# Side-chain changes at the interface of a glyoxalase minibinder

The target was a glyoxalase, possibly a single domain of the protein. Its binding site combined β-strands bearing both hydrophobic and polar side chains with adjoining proline-containing loops.

Target sequence: MPRPSHFEMPVDDPARAESFYRDVFGWTVQSFDGAPSYYGMVTTGPDSEPGINGGFFKRSADSVTSVTVSVESIEETLEKITAAGGSVVLGKSPIPSMGWFATCKDTEGNTFGLFTEDTAAG

The binder was a helical miniprotein of 70 residues.

Starting sequence: SRPRREFERAVKFLRGVMGDIRRMVREGKTMYEIYKVILNHPEFQKLSPVEQRLVMYHFPFLMKYLKKEQ

The predicted pose of the binder on its target:
Amino acid sequence: MPRPSHFEMPVDDPARAESFYRDVFGWTVQSFDGAPSYYGMVTTGPDSEPGINGGFFKRSADSVTSVTVSVESIEETLEKITAAGGSVVLGKSPIPSMGWFATCKDTEGNTFGLFTEDTAAG
Amino acid sequence: SRPRREFERAVKFLRGVMGDIRRMVREGKTMYEIYKVILNHPEFQKLSPVEQRLVMYHFPFLMKYLKKEQ
């Protein structure tokens, strides 16, 4: 039931990365002129097919690829993570009109996100 | 903590512009047109690169949701 629903991937050369994933897998990337920093919104396929979409962002010193796992309850999941030896980086936090977000580390030091959809999130 | 503060600044920005975004969606503006308005917003430009990424990360999901409300 809890499954990754989004990915974030660092890139050094946006145009090169966009071309690579388009040519190899047919992904489309939309970025916006005038942004203070690069962000590419990645669509990997249509919503009618299994798969997840993501984003490309400009690499900084310790940037790594990460995923966000969709869960039914952030609070319950954070408790399980802590009990299993993980840690909380950013606790349960609202994203207005969309839901709740958190950031964690697993037992291996990997950072990942959690998201629960809730349009009442304030 | 710094991650909490960064997230809160991104959310504060989104909350502050949510009415404008809803209005522009109702007016039939495309995601690209709305995003250009956001990019040029003075408060967006004061955000750090990490905070800006947090805003941009959530923007497509917000647009999809708001279009369904119409």
């Amino acid at each position: 039931m809890p499954r990754p629903s989004h990915f974030e991937m660092p890139v050094d050369d946006p145009a090169r990365a966009e071309s690579f994933y388009r040519d190899v897998f047919g992904w489309t990337v939309q970025s916006f002129d005038g942004a203070p920093s690069y962000y590419g919104m990645v669509t990997t396929g249509p919503d009618s097919e299994p798969g997840i979409n993501g984003g490309f962002f400009k690499r900084s010193a310790d940037s790594v690829t990460s995923v966000t796992v969709s869960v039914e309850s952030i609070e319950e999941t954070l408790e399980k993570i802590t009990a299993a030896g993980g840690s909380v980086v950013l606790g349960k936090s609202p994203i207005p009109s969309m839901g709740w977000f958190a950031t964690c580390k697993d037992t291996e030091g990997n950072t990942f996100g959690l998201f629960t959809e809730d349009t009442a999130a304030g | 903590s710094r991650p909490r503060r960064e997230f809160e600044r991104a959310v504060k920005f989104l909350r502050g512009v949510m009415g404008d975004i809803r209005r522009m969606v109702r007016e039939g503006k495309t995601m690209y047109e709305i995003y250009k308005v956001i990019l040029n917003h003075p408060e967006f430009q004061k955000l750090s690169p990490v905070e800006q990424r947090l805003v941009m990360y959530h923007f497509p999901f917000l647009m999809k949701y708001l279009k369904k409300e119409q």

All structures and binding effects described here were predicted by computation, not measured in the laboratory. Each variant was made from, and compared with, the best design up to that point, called the parent.

## The Pro96 loop and the target's C-terminal segment

Arg15Ala, in binder helix 1, removed an arginine that lay against target Pro96 and hydrogen-bonded to the backbone of target Gly122. The change was predicted to be tolerated but was not kept. Alanine only grazed Pro96, which suggested that the arginine's hydrogen bond had contributed little overall.

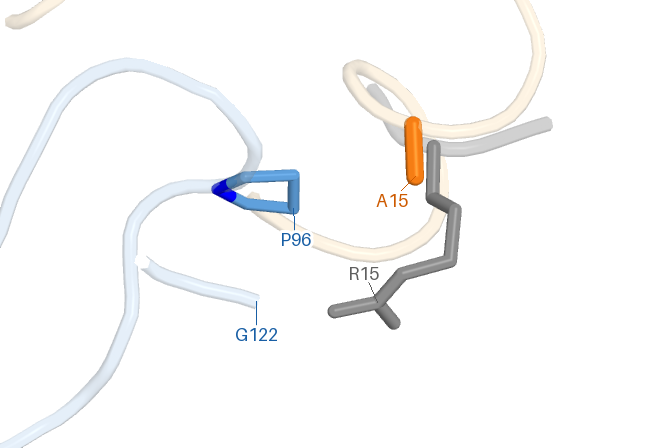
Arg15Ala is shown beside target Pro96 and Gly122, with the old side chain in gray, the new one in orange and target residues in blue. In every panel, a dashed line is a polar contact in that particular model; a bond that most other predictions lack is treated as absent in the text.

In helix 4, Tyr65Ile replaced a tyrosine that rested on target Thr119. Predicted affinity was higher, and the variant became the parent. Isoleucine contacted target Met98 and Glu117 instead, while binder Met18 gained contact with target Ser97. The branched aliphatic side chain may have fitted the methionine's nonpolar surface better than the bulky phenol.

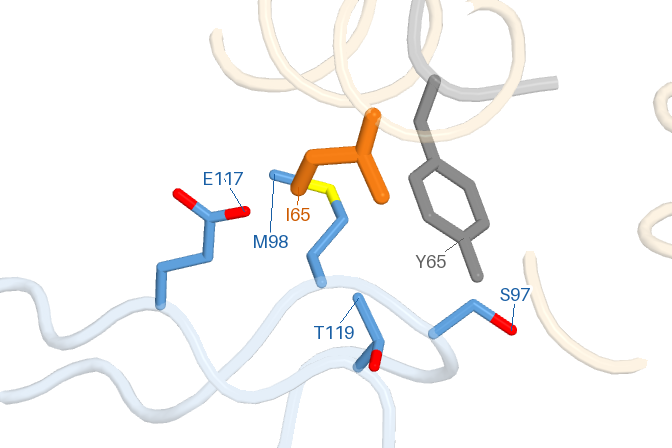
Tyr65Ile is shown with target Ser97, Met98, Glu117 and Thr119.

His58Asn altered a helix 4 residue seated against target Ile95 and Met98. This variant underperformed in silico and was dropped. Asparagine reached the same pair, but binder Arg53 lost its salt bridge to target Glu8, and binder Tyr57 lost contact with target Phe101. A small polar amide probably suited this hydrophobic patch less well than a ring.

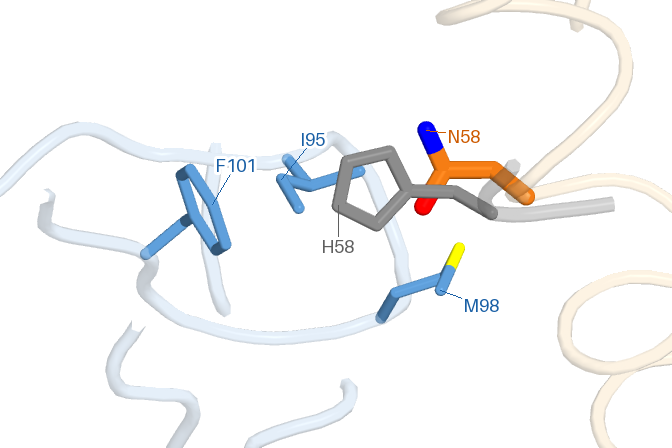
His58Asn appears alongside target Ile95, Met98 and Phe101.

Met18Ser shortened a helix 1 side chain that touched target Pro96 and Ser97. The result was a predicted loss, so methionine stayed. Serine made no stable contact with the target, and the hydrogen bond from binder Arg22 to Ser97 disappeared. Serine was likely too short to span the gap to the loop.

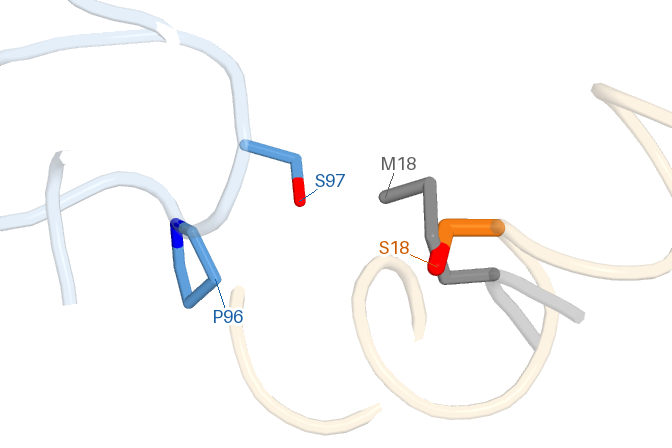
Met18Ser is drawn with target Pro96 and Ser97.

Near the end of helix 4, Glu69Tyr replaced a glutamate that only brushed target Thr119. Predicted affinity was essentially unchanged, and the parent was retained. Tyrosine lay against Thr119 and hydrogen-bonded to target Glu117, but at this peripheral position such contacts may have done little more than replace interactions with water.

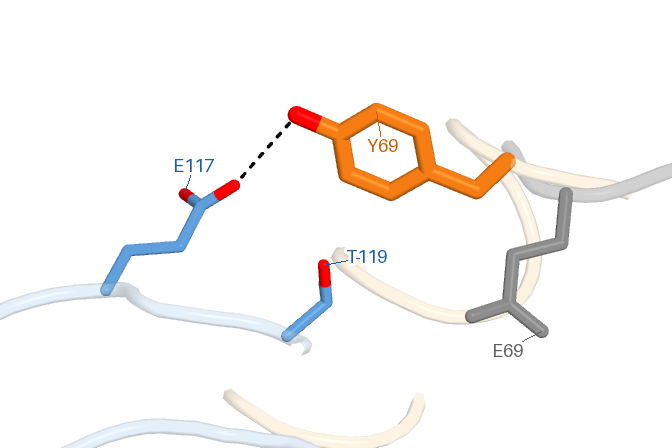
Glu69Tyr is shown next to target Glu117 and Thr119.

## The Phe32 loop and the strand surface

Leu39Ala trimmed a helix 2 leucine that contacted target Phe32 and Ala35. It produced a large predicted gain and was carried forward. Alanine kept both contacts, while binder Tyr32 moved from target Phe32 to target Ser31 and hydrogen-bonded to its backbone. Binder Tyr35 also reached Ser31. Removing bulk apparently let helix 2 settle more favorably against the loop.

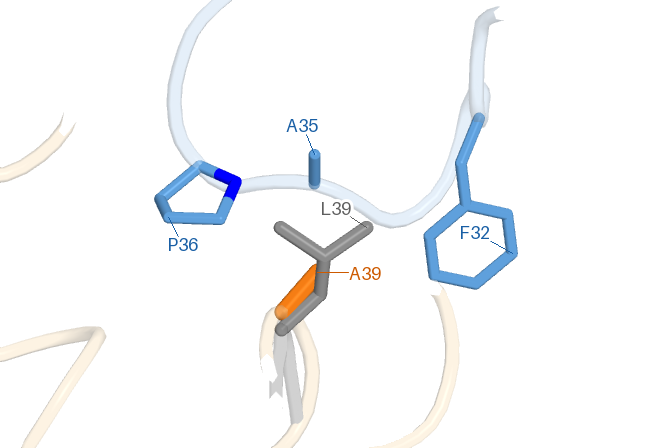
Leu39Ala appears with target Phe32, Ala35 and Pro36.

Phe7Pro changed a helix 1 residue whose ring lay across target Leu90, Ser93, Ile95 and Phe101. The variant was a poorer predicted binder and was set aside. Of those partners, proline kept only Leu90 and Phe101, and new contacts near the binder's N-terminus did not compensate. Both the smaller hydrophobic surface and proline's tendency to disturb helices could have contributed.

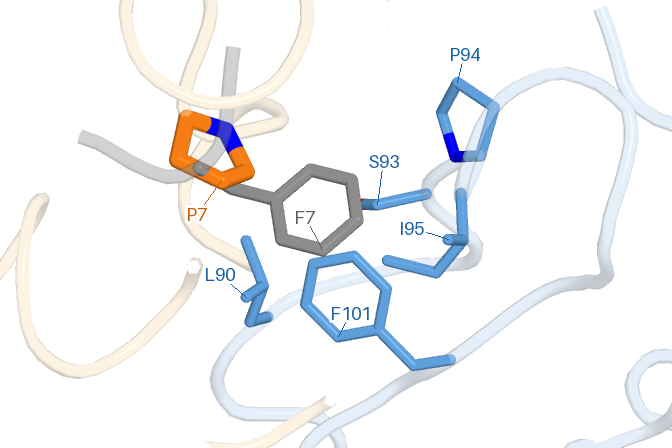
Phe7Pro is drawn among target Leu90, Ser93, Pro94, Ile95 and Phe101.

Tyr32Lys and Tyr35Phe were made together in helix 2. Binder Tyr32 had touched target Gln30 and Ser31, hydrogen-bonding to the latter's backbone. Binder Tyr35 had touched target Ser31, Phe32 and Met41 and hydrogen-bonded to the backbone of target Tyr39. Predicted affinity was far lower, and neither change was kept. Lysine scarcely reached Gln30, and phenylalanine retained only Phe32. Losing both backbone hydrogen bonds and the surrounding packing was a plausible cause, although the two effects could not be separated.

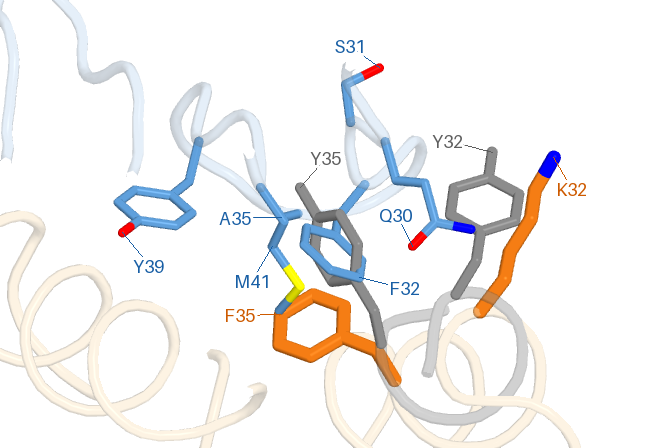
Tyr32Lys and Tyr35Phe are shown with target Gln30, Ser31, Phe32, Tyr39 and Met41.

Tyr57Phe removed the hydroxyl from a helix 4 tyrosine that contacted target His6, Glu8, Thr68 and Phe101 and hydrogen-bonded to Thr68. This was predicted to be tolerated, and the parent stood. The ring kept the same neighbors without the hydrogen bond, implying that the hydroxyl was dispensable.

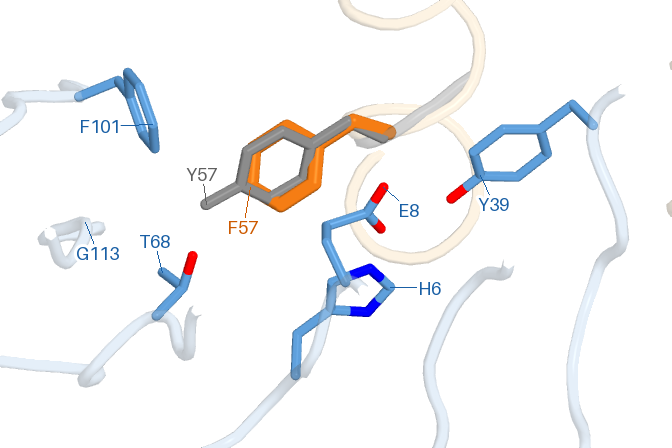
Tyr57Phe appears with target His6, Glu8, Tyr39, Thr68 and Phe101.

Tyr35Thr was paired with Arg53Lys. Binder Tyr35 had engaged target Ser31, Phe32, Met41 and the Tyr39 backbone, while Arg53 in helix 4 had formed a salt bridge with target Glu8 and leaned on target Tyr39 and Phe57. The pair was predicted to be severely damaging and was rejected. The complex could not be modelled reliably, so no new contacts could be assigned. Threonine lacks tyrosine's reach and lysine lacks arginine's flat guanidinium group, and either could have mattered.

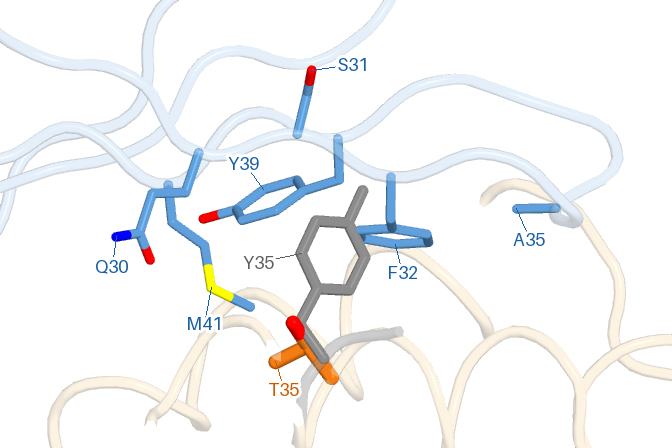
Tyr35Thr is drawn with target Ser31, Phe32, Ala35, Tyr39 and Met41.

## The Ile95 patch and the flanking loops

Tyr57Ser and His58Phe changed adjacent helix 4 residues. The tyrosine had covered target His6, Glu8, Thr68 and Phe101, and the histidine had touched target Ile95, Met98 and Phe101. The variant outperformed the parent in silico, and both changes were adopted. Serine made only glancing contact with target His6, Glu8 and Tyr39, whereas phenylalanine sat against Ile95 and Met98. A nonpolar ring may have matched that patch better, but neither change was tested alone.

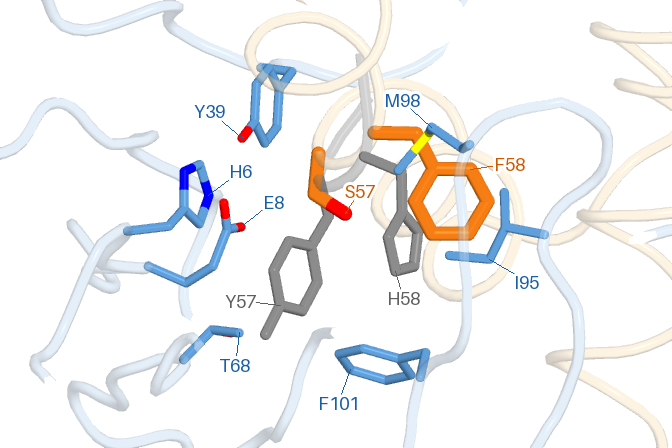
Tyr57Ser and His58Phe are shown with target His6, Glu8, Thr68, Ile95, Met98 and Phe101.

Arg15Val replaced the helix 1 arginine that hydrogen-bonded to the backbone of target Gly122. The change was predicted to be advantageous and entered the parent. Valine rested on target Pro96, and binder Val11 shifted from Pro96 to target Ile95. Since alanine had been neutral here in an earlier parent, the benefit probably came from valine's added nonpolar surface more than from removal of the charge.

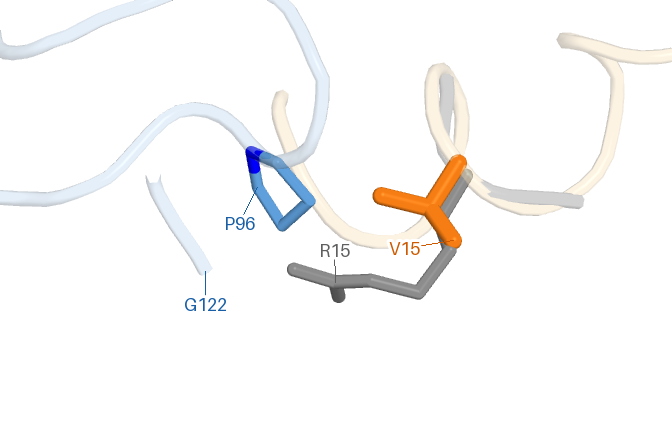
Arg15Val appears beside target Pro96 and Gly122.

Ser57Met lengthened the helix 4 serine that skimmed target His6, Glu8 and Tyr39. There was no appreciable predicted gain or loss, and serine remained. Methionine reached target Glu8 and Phe101, while contacts elsewhere were both made and broken. Filling this space seemed to offer little net benefit.

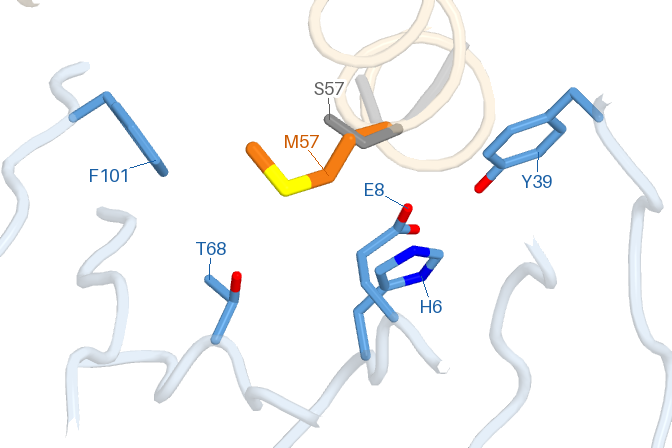
Ser57Met is drawn with target His6, Glu8, Tyr39, Thr68 and Phe101.

In helix 2, Asn40Leu exchanged an asparagine lying against target Phe32 for a nonpolar residue of similar size. The variant was a comparable predicted binder and was not taken forward. Leucine touched the same ring, suggesting that this contact depended little on polarity.

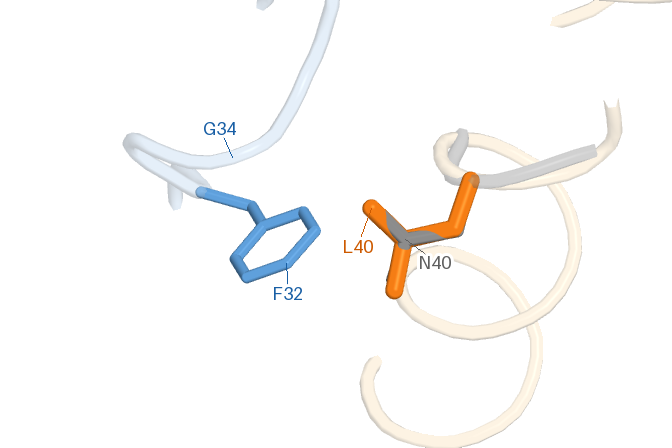
Asn40Leu is shown near target Phe32 and Gly34.

Tyr32Asp removed the helix 2 tyrosine that lay on target Gln30 and Ser31 and hydrogen-bonded to the Ser31 backbone. Predicted affinity was lower, so tyrosine was retained. Aspartate hardly touched either residue and lacked the hydrogen bond. The short carboxylate probably could replace neither the ring's surface nor the hydroxyl's reach.

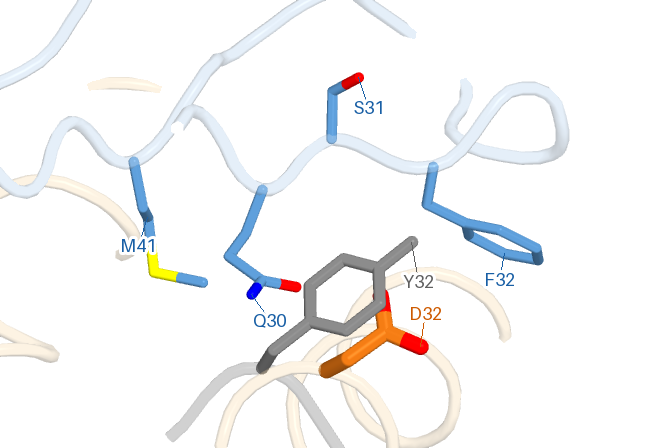
Tyr32Asp appears with target Gln30, Ser31, Phe32 and Met41.

Val11Asp altered the helix 1 valine in contact with target Ile95. It was predicted to be damaging and was discarded. Aspartate made only marginal contact with target Pro94, Ile95 and Pro96. This nonpolar stretch likely offered nothing to offset the cost of stripping water from a charged group.

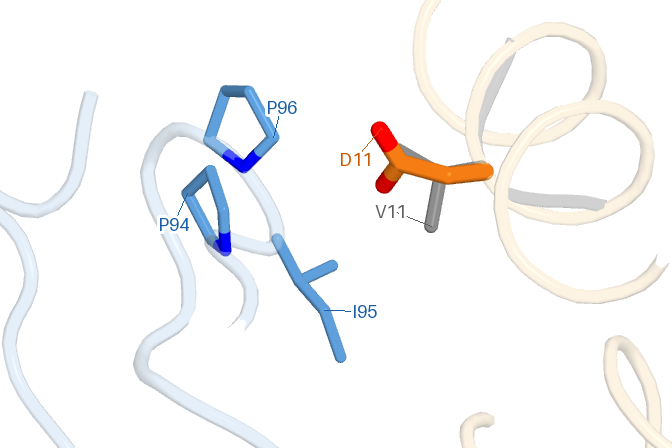
Val11Asp is drawn beside target Pro94, Ile95 and Pro96.

## The interface as a whole

The best design carried Arg15Val, Leu39Ala, Tyr57Ser, His58Phe and Tyr65Ile. It was a far better predicted binder than the starting design, and its interface was modelled with confidence.

Final sequence: SRPRREFERAVKFLVGVMGDIRRMVREGKTMYEIYKVIANHPEFQKLSPVEQRLVMSFFPFLMKILKKEQ

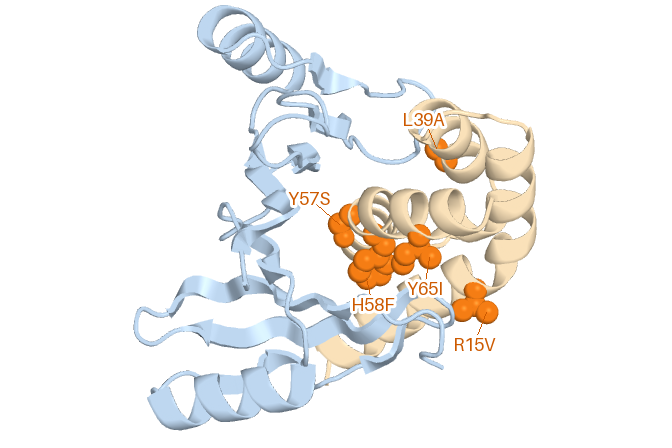
The final complex is shown with the target in pale blue, the binder in pale orange and the side chains that differ from the start as orange spheres.

Around target Ile95, Pro96, Met98 and Phe101, the predictions favored hydrophobic binder residues: an aromatic ring at position 7, valines at 11 and 15, and isoleucine at 65. Phenylalanine at 58 was favored in combination with serine at 57. Methionine was preferred to serine at 18, although it was not among the final contacts.

Along the target's Phe32 loop, the predictions favored a small residue at binder position 39 and a tyrosine at 32 that could reach the target backbone. Binder Tyr35 made another backbone hydrogen bond, and binder Arg53 paired with target Glu8. Both appeared worth preserving, though they were changed only in double variants. Binder positions 40, 57 and 69 accepted the single changes tried without predicted benefit.

The predictions argued against aspartate at binder positions 11 and 32, small polar residues at 18 and 58, proline at 7 and the bulk of leucine at 39. Overall, they favored nonpolar side chains sized to fit the hydrophobic patch, together with tyrosines free to settle against the backbone around the Phe32 loop.